Engineer: What is the target?

Analyst: A phage envelope protein from Streptococcus, possibly just one domain of it. The site spans helices, strands and loops, and mixes aromatic and polar side chains.

Engineer: The target sequence is: MLKDDIIAAQERFSGNDFPSLVKAYMALGIVTYAINIQIGQAIYVTKDGQKCDLPAYQVEDVKSKSDPSQFLEKLRNHQAKETDFPTFCQDYATNGICRWVVDLVAKTCRYFDLEDKVVYTETIPL

The starting design, a 66-residue minibinder, is: MSRRRPPSYFHEYDYLVDVVARLAGEGDTDRELLERVRRRLRRVRLPFSAATILRAIRKVRRQLRQ

In silico complex, binder last:
Amino acid sequence: MLKDDIIAAQERFSGNDFPSLVKAYMALGIVTYAINIQIGQAIYVTKDGQKCDLPAYQVEDVKSKSDPSQFLEKLRNHQAKETDFPTFCQDYATNGICRWVVDLVAKTCRYFDLEDKVVYTETIPL
Amino acid sequence: MSRRRPPSYFHEYDYLVDVVARLAGEGDTDRELLERVRRRLRRVRLPFSAATILRAIRKVRRQLRQ
Repeated sequence: MLKDDIIAAQERFSGNDFPSLVKAYMALGIVTYAINIQIGQAIYVTKDGQKCDLPAYQVEDVKSKSDPSQFLEKLRNHQAKETDFPTFCQDYATNGICRWVVDLVAKTCRYFDLEDKVVYTETIPL
Repeated sequence: MSRRRPPSYFHEYDYLVDVVARLAGEGDTDRELLERVRRRLRRVRLPFSAATILRAIRKVRRQLRQ
């Protein structure tokens, strides 16, 4: 089943091997996935439109006004040192980011505020 | 130089492995460690299954033996 296959790929390739995880997702037909930390949901979407939901980290609160400059500063700081997942999710939430979408075909990650506006687009190095 | 891994891509399972490694103690059974890991993950609302946590525990303990 698709849900079990996604979980198996994550366990096998998580942490140190994102390129292999991307290949595994694309072999399953996944073209995008979205993480929503306001509601704690991850949604995986296949090229034929099938959707699979998994639990994701949930923050307690998301600031209603986004701050792209502070968001980028926090992102850069976390890239410069290893940071645990809840800490960077809280930093995203404090700066108004509630959701991001990884597009495996376009190789982009788009970050959204509570009004569903794109705050920042990142190119994924693959 | 290659960029470090963006934090948005691989997060829940990396965090699980880190939590397991931090909480692992000498003399703990897998069941005792599982319960401590589940308690920690409830505070952050990451509902991993017991089977997934046990696989992470076995993986971490294998790595610590080396």

How does it sit?

Analyst: It has no reliable placement, so its residues have no contacts to cite. All structures and binding effects here are computed estimates, not measurements. Each mutant edits the binder and is compared with the incumbent, the best design so far.

Engineer: What about Ser8 to Pro and Leu46 to Met in loops, with Tyr13 to Phe in the first helix?

Analyst: Predicted binding is weaker. Proline removes a hydroxyl and a backbone NH, but without a settled pose the cause is unclear.

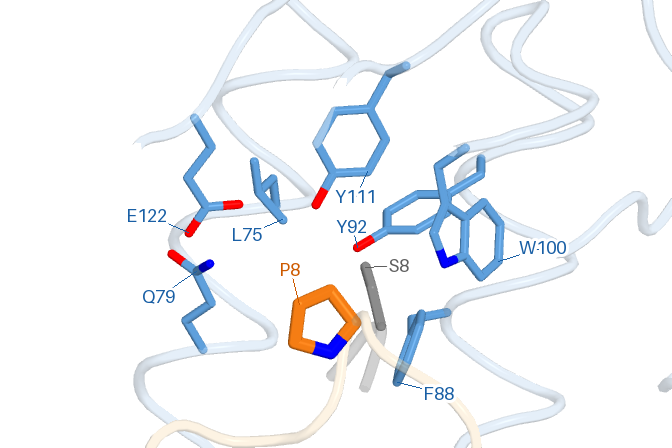
Ser8 to Pro near target Tyr92, Trp100 and Tyr111, with the old side chain gray, the new one orange and target residues blue. These views use one predicted model apiece and draw its polar contacts as dashes; the discussion ignores those that don't recur across predictions.

Engineer: And Tyr13 to Phe with Lys59 to Leu, in the third helix?

Analyst: That is expected to reduce affinity. The pose remains uncertain and offers no explanation.

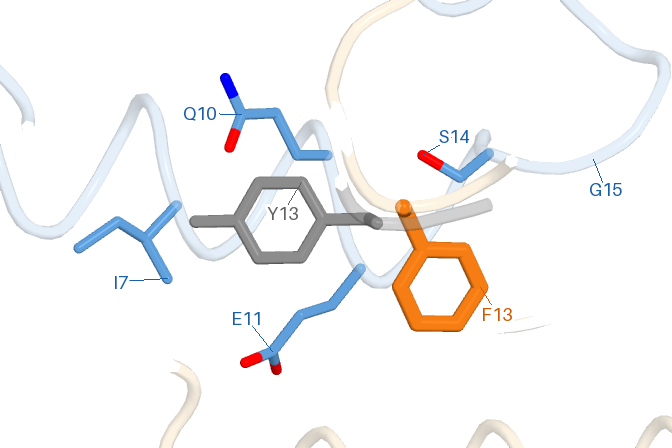
Tyr13 to Phe near target Gln10, Glu11 and Ser14.

Engineer: Suppose two loop charges are reversed, Arg3 to Glu and Arg45 to Asp?

Analyst: The predicted effect is negative. The target is acidic overall, so added negative charge may be unwelcome, though no dependable pose supports that.

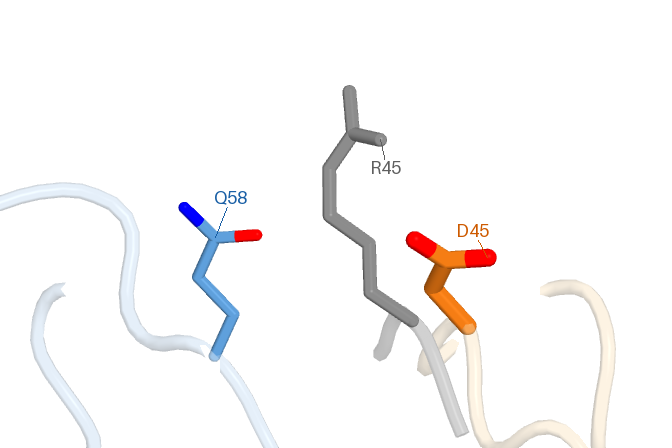
Arg45 to Asp near target Gln58.

Engineer: What of Val44 to Ser, ending the second helix, with Leu46 to Trp and Pro47 to Trp just beyond?

Analyst: They are predicted to weaken binding. The extra aromatic bulk brings no definite placement.

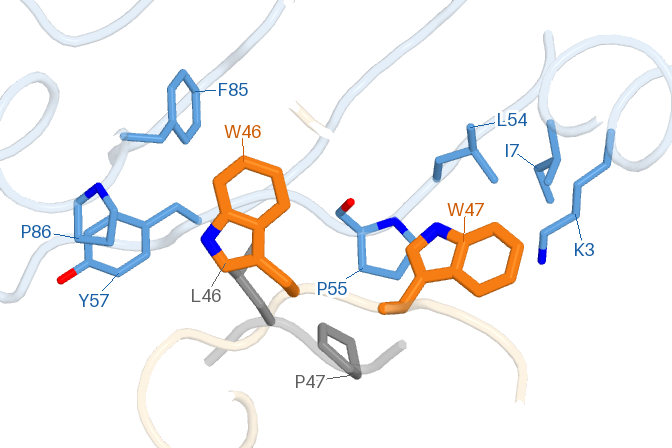
Leu46 to Trp and Pro47 to Trp near target Pro55, Tyr57 and Phe85.

Engineer: How about Tyr13 to Phe with Glu35 to Arg, in the second helix?

Analyst: Predicted binding is about the same, so the start remains the incumbent. Phe13 does lie against target Glu11 and Ser14, while Arg35 finds no lasting partner.

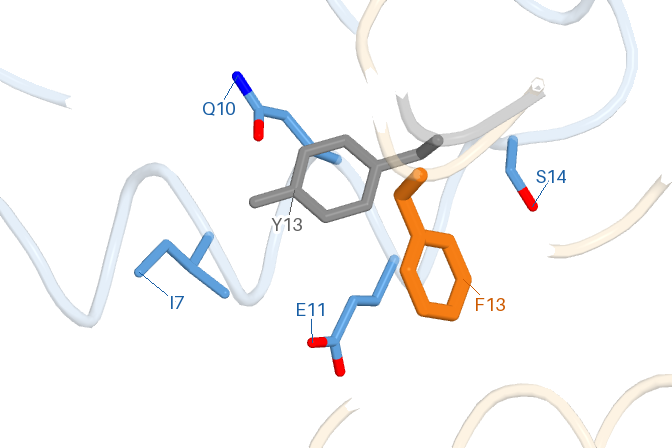
Tyr13 to Phe near target Ile7, Glu11 and Ser14.

Engineer: Pro7 to Leu and Ser8 to Ala in the opening loop, plus Lys59 to Arg?

Analyst: The predicted effect is neutral. The binder is still unsettled, so this says little about what those positions tolerate.

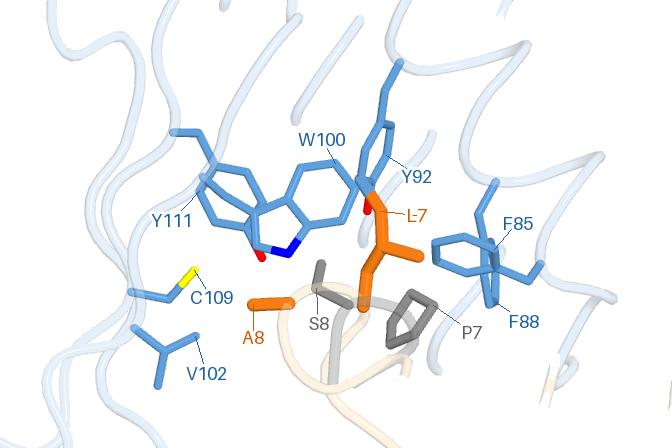
Ser8 to Ala and Pro7 to Leu near target Phe88, Trp100 and Tyr111.

Engineer: What if Leu46 to Gln accompanies Lys59 to Asn?

Analyst: The pair is expected to reduce affinity. There are no trustworthy contacts to show why.

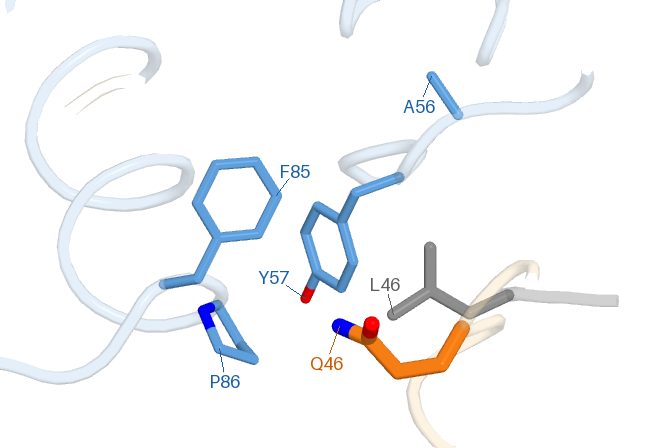
Leu46 to Gln near target Ala56, Tyr57 and Phe85.

Engineer: And Arg45 to Leu with Lys59 to Met?

Analyst: Predicted binding is weaker, with the placement unresolved. Every mutant that neutralizes Lys59 fares worse, hinting that its charge helps, but each carries another edit.

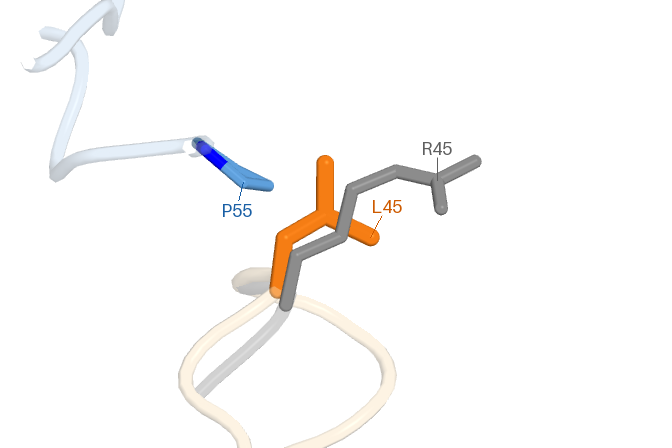
Arg45 to Leu near target Pro55, with the old binder laid onto the new pose.

Engineer: Take His11 to Thr, just before the first helix, with Tyr13 to Phe and Leu46 to Met.

Analyst: This is predicted to strengthen binding, and it becomes the incumbent. Thr11 rests on target Gln10. Phe13 makes a backbone hydrogen bond to that glutamine and packs against target Gln10, Glu11 and Ser14. Met46 covers target Pro55, Ala56 and Tyr57, a patch that plausibly suits a flexible, nonpolar chain. The latter two edits also appear in the losing Pro8 mutant, so Thr11, retaining Ser8, or both may matter.

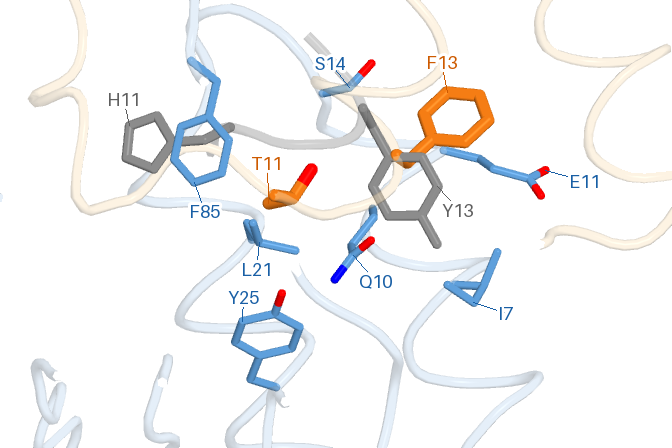
Tyr13 to Phe and His11 to Thr near target Gln10, Glu11 and Ser14.

Engineer: From there, Arg22 to Glu in the first helix and Thr52 to Ile in the third?

Analyst: Arg22 forms a salt bridge with target Asp84, and Thr52 grazes target Ile7 and Glu11. Predicted affinity is essentially unchanged, so neither edit is kept. Glu22 loses the bridge and binder Asp14 stops packing on target Ser14, while Ile52 meets target Ile7. Either the gain offsets the losses or these contacts matter little.

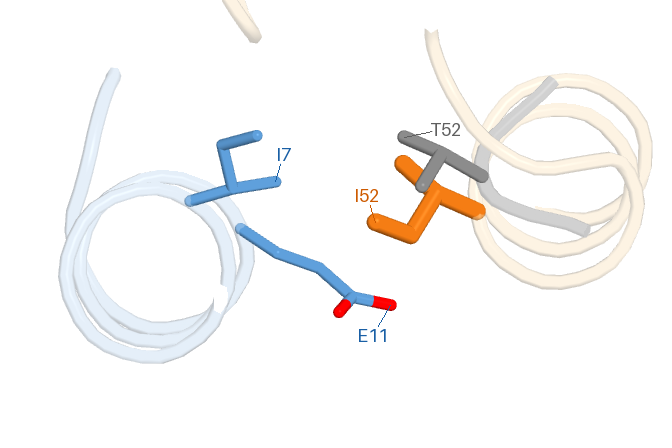
Thr52 to Ile near target Ile7 and Glu11.

Engineer: What about Ser8 to Arg and Phe10 to Ile, in the opening loop?

Analyst: Ser8 hydrogen-bonds to target Tyr92 and Tyr111, and through a backbone bond to Trp100. Phe10 lies against target Phe85 and Phe88. The predicted effect is strongly negative, and the pose becomes unreliable. Arginine may be too long for serine's niche among those rings, though Ile10 could contribute.

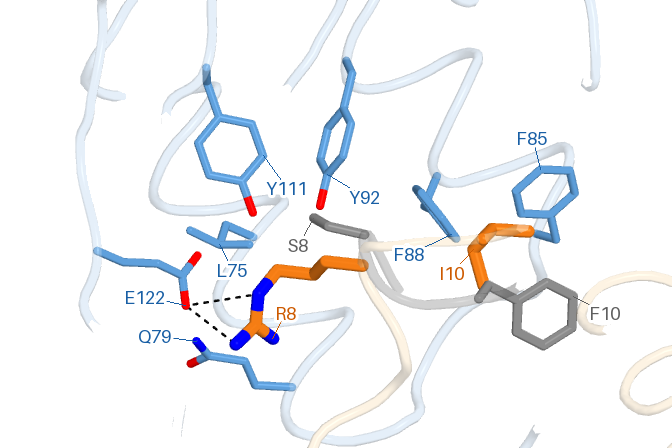
Ser8 to Arg and Phe10 to Ile near target Phe85, Phe88, Tyr92 and Tyr111.

Engineer: Glu12 to Tyr and Asp14 to Thr, in the first helix?

Analyst: Glu12 hydrogen-bonds to target Gln10 and Tyr44. Asp14 touches target Ser14 and bonds to the backbone of target Gly15. The edits are expected to reduce affinity sharply. No clear placement survives, perhaps because both carboxylates anchor the helix by accepting hydrogen bonds.

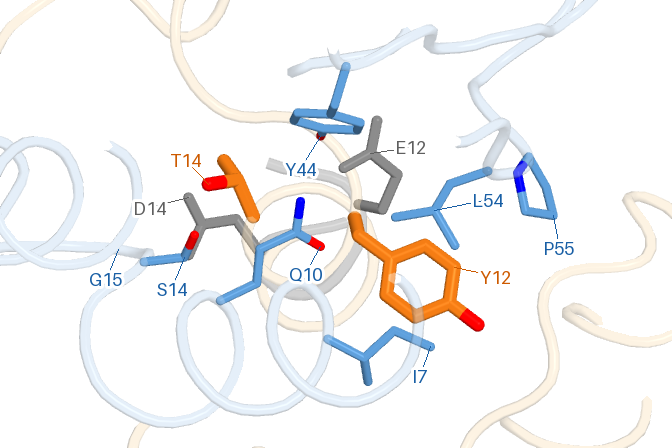
Glu12 to Tyr and Asp14 to Thr near target Gln10, Ser14, Gly15 and Tyr44.

Engineer: And Thr11 to Glu with Glu12 to Gln?

Analyst: Both existing residues engage target Gln10, and Glu12 also reaches target Tyr44. Predicted binding is weaker. The pose shifts: Glu11 bonds to target His78, and Gln12 to the backbone of target Pro55 and Tyr57. Despite some new packing, binder Ser8, Tyr9 and Phe10 lose contacts with target Tyr92, Val102 and Phe88, respectively. The new bonds apparently fail to repay the disruption.

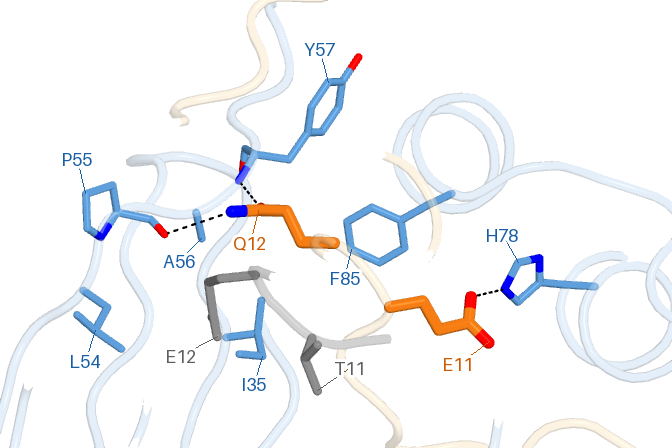
Glu12 to Gln and Thr11 to Glu near target Pro55, Tyr57, His78 and Phe85.

Engineer: How do Pro6 to Ser and Phe10 to Tyr fare?

Analyst: Pro6 leans on target Gln79, and Phe10 on target Phe85 and Phe88. The predicted effect is negligible, and the incumbent stays. Ser6 only brushes the target, Tyr10 retains just Phe85, and binder Tyr15 leaves target Tyr57. The lost contacts seem dispensable here.

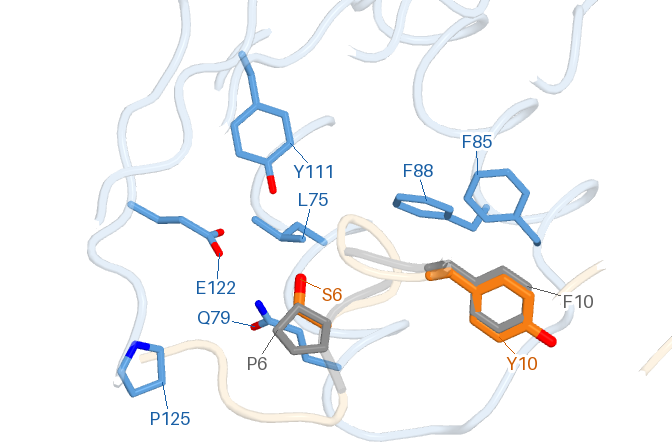
Phe10 to Tyr and Pro6 to Ser near target Gln79, Phe85 and Phe88.

Engineer: What of Tyr15 to Phe in the first helix, and Ala24 to Val in the following loop?

Analyst: Tyr15 sits against target Tyr57, Phe85 and Pro86, while Ala24 has no regular partner. The pair is expected to enhance affinity, and both edits carry forward. Phe15 keeps the same neighbors, and Val24 stays off the interface. Binder Glu12 gains packing on target Tyr44, while binder Phe10 and Asp14 lose packing on target Phe88 and Ser14. Dropping a hydroxyl may suit this hydrophobic patch, but the edits are not separated.

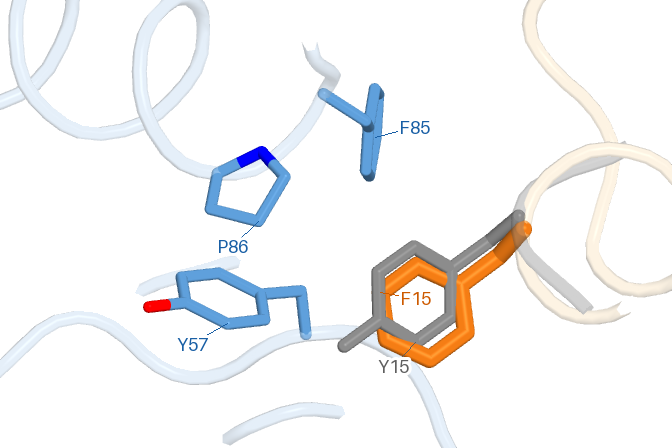
Tyr15 to Phe near target Tyr57, Phe85 and Pro86.

Engineer: Then Pro6 to Ile with Phe15 to Trp?

Analyst: Pro6 touches target Gln79, and Phe15 occupies that same patch. Predicted binding is far weaker, and the placement dissolves. Tryptophan may be too large where a single ring fits, although branched Ile6 could also disturb its loop.

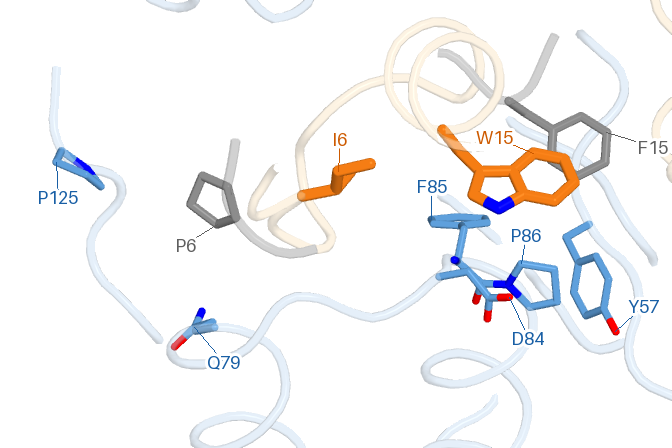
Phe15 to Trp and Pro6 to Ile near target Tyr57, Gln79, Phe85 and Pro86.

Engineer: Arg4 to Val, near the N terminus, with Glu12 to Asp?

Analyst: Arg4 only skims target Glu82. Glu12 bonds to target Gln10 and Tyr44 and packs against target Tyr44 and Leu54. This is predicted to weaken binding greatly, leaving no dependable pose. Aspartate keeps the charge but probably lacks the reach. With the Tyr12 and Gln12 mutants, that suggests both length and carboxylate matter, though none isolates the position.

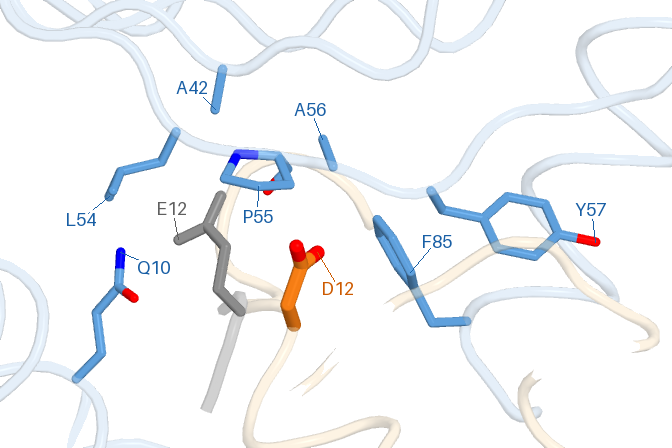
Glu12 to Asp near target Gln10, Ala42 and Leu54.

Engineer: And Phe10 to Gln with Leu16 to Ile, in the first helix?

Analyst: Phe10 now touches only target Phe85, and Leu16 makes no consistent target contact. The predicted effect is strongly positive, giving a new incumbent. Gln10 still rests on target Phe85, and Ile16 stays off the interface. Binder Glu12 gains target Ala42, and binder Phe48 gains target Ile7 and Pro55, while Ser8 loses its bond to target Tyr92. The binder may seat better, but the contacts do not reveal which edit is responsible.

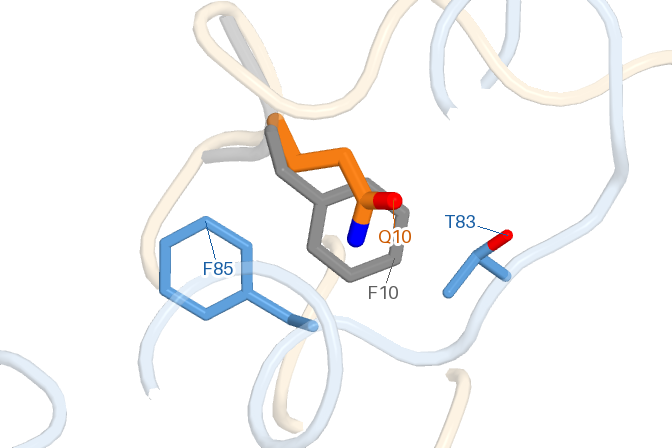
Phe10 to Gln near target Thr83 and Phe85.

Engineer: Which design comes out best overall?

Analyst: That one, with a confidently modelled interface and much stronger predicted binding than the start. It carries Gln10, Thr11, Phe13, Phe15, Ile16, Val24 and Met46.

Its sequence is: MSRRRPPSYQTEFDFIVDVVARLVGEGDTDRELLERVRRRLRRVRMPFSAATILRAIRKVRRQLRQ

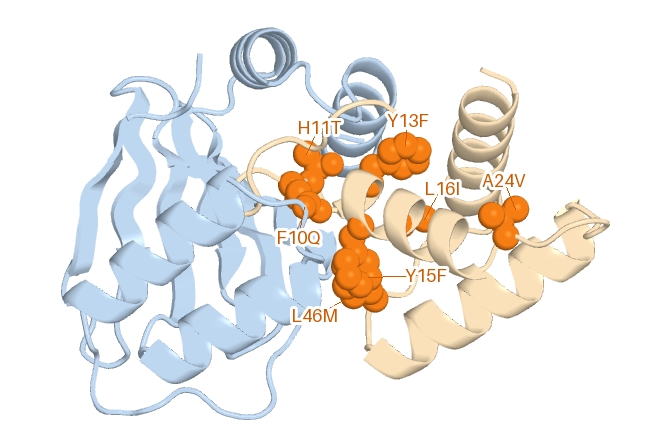
The final complex, with the target pale blue, the binder pale orange and side chains that differ from the start as orange spheres.

Engineer: What does this target want from a binder?

Analyst: The predictions favor a small hydroxyl at binder position 8, against target Trp100 and Tyr111, and glutamate at 12, bonding to target Gln10 and Tyr44. Binder Tyr9, never edited, packs among target Phe18, Val102 and Ile124 and bonds to Glu122.

They also favor phenylalanine at 13, along target Gln10, Glu11 and Ser14, and at 15, against target Tyr57, Phe85 and Pro86. Nonpolar Met46 and Phe48 cover the region around target Pro55. Threonine suits 11, Asp14 supplies hydrogen bonds, and position 10 need not be aromatic. Binder Arg22 and Arg55 pair with target Asp84 and Glu11, though the first seems expendable.

Since edits always come in groups, the cautions are inferences: avoid arginine or proline at 8, tryptophan at 15, neutralizing Lys59, and replacing Glu12, even with aspartate.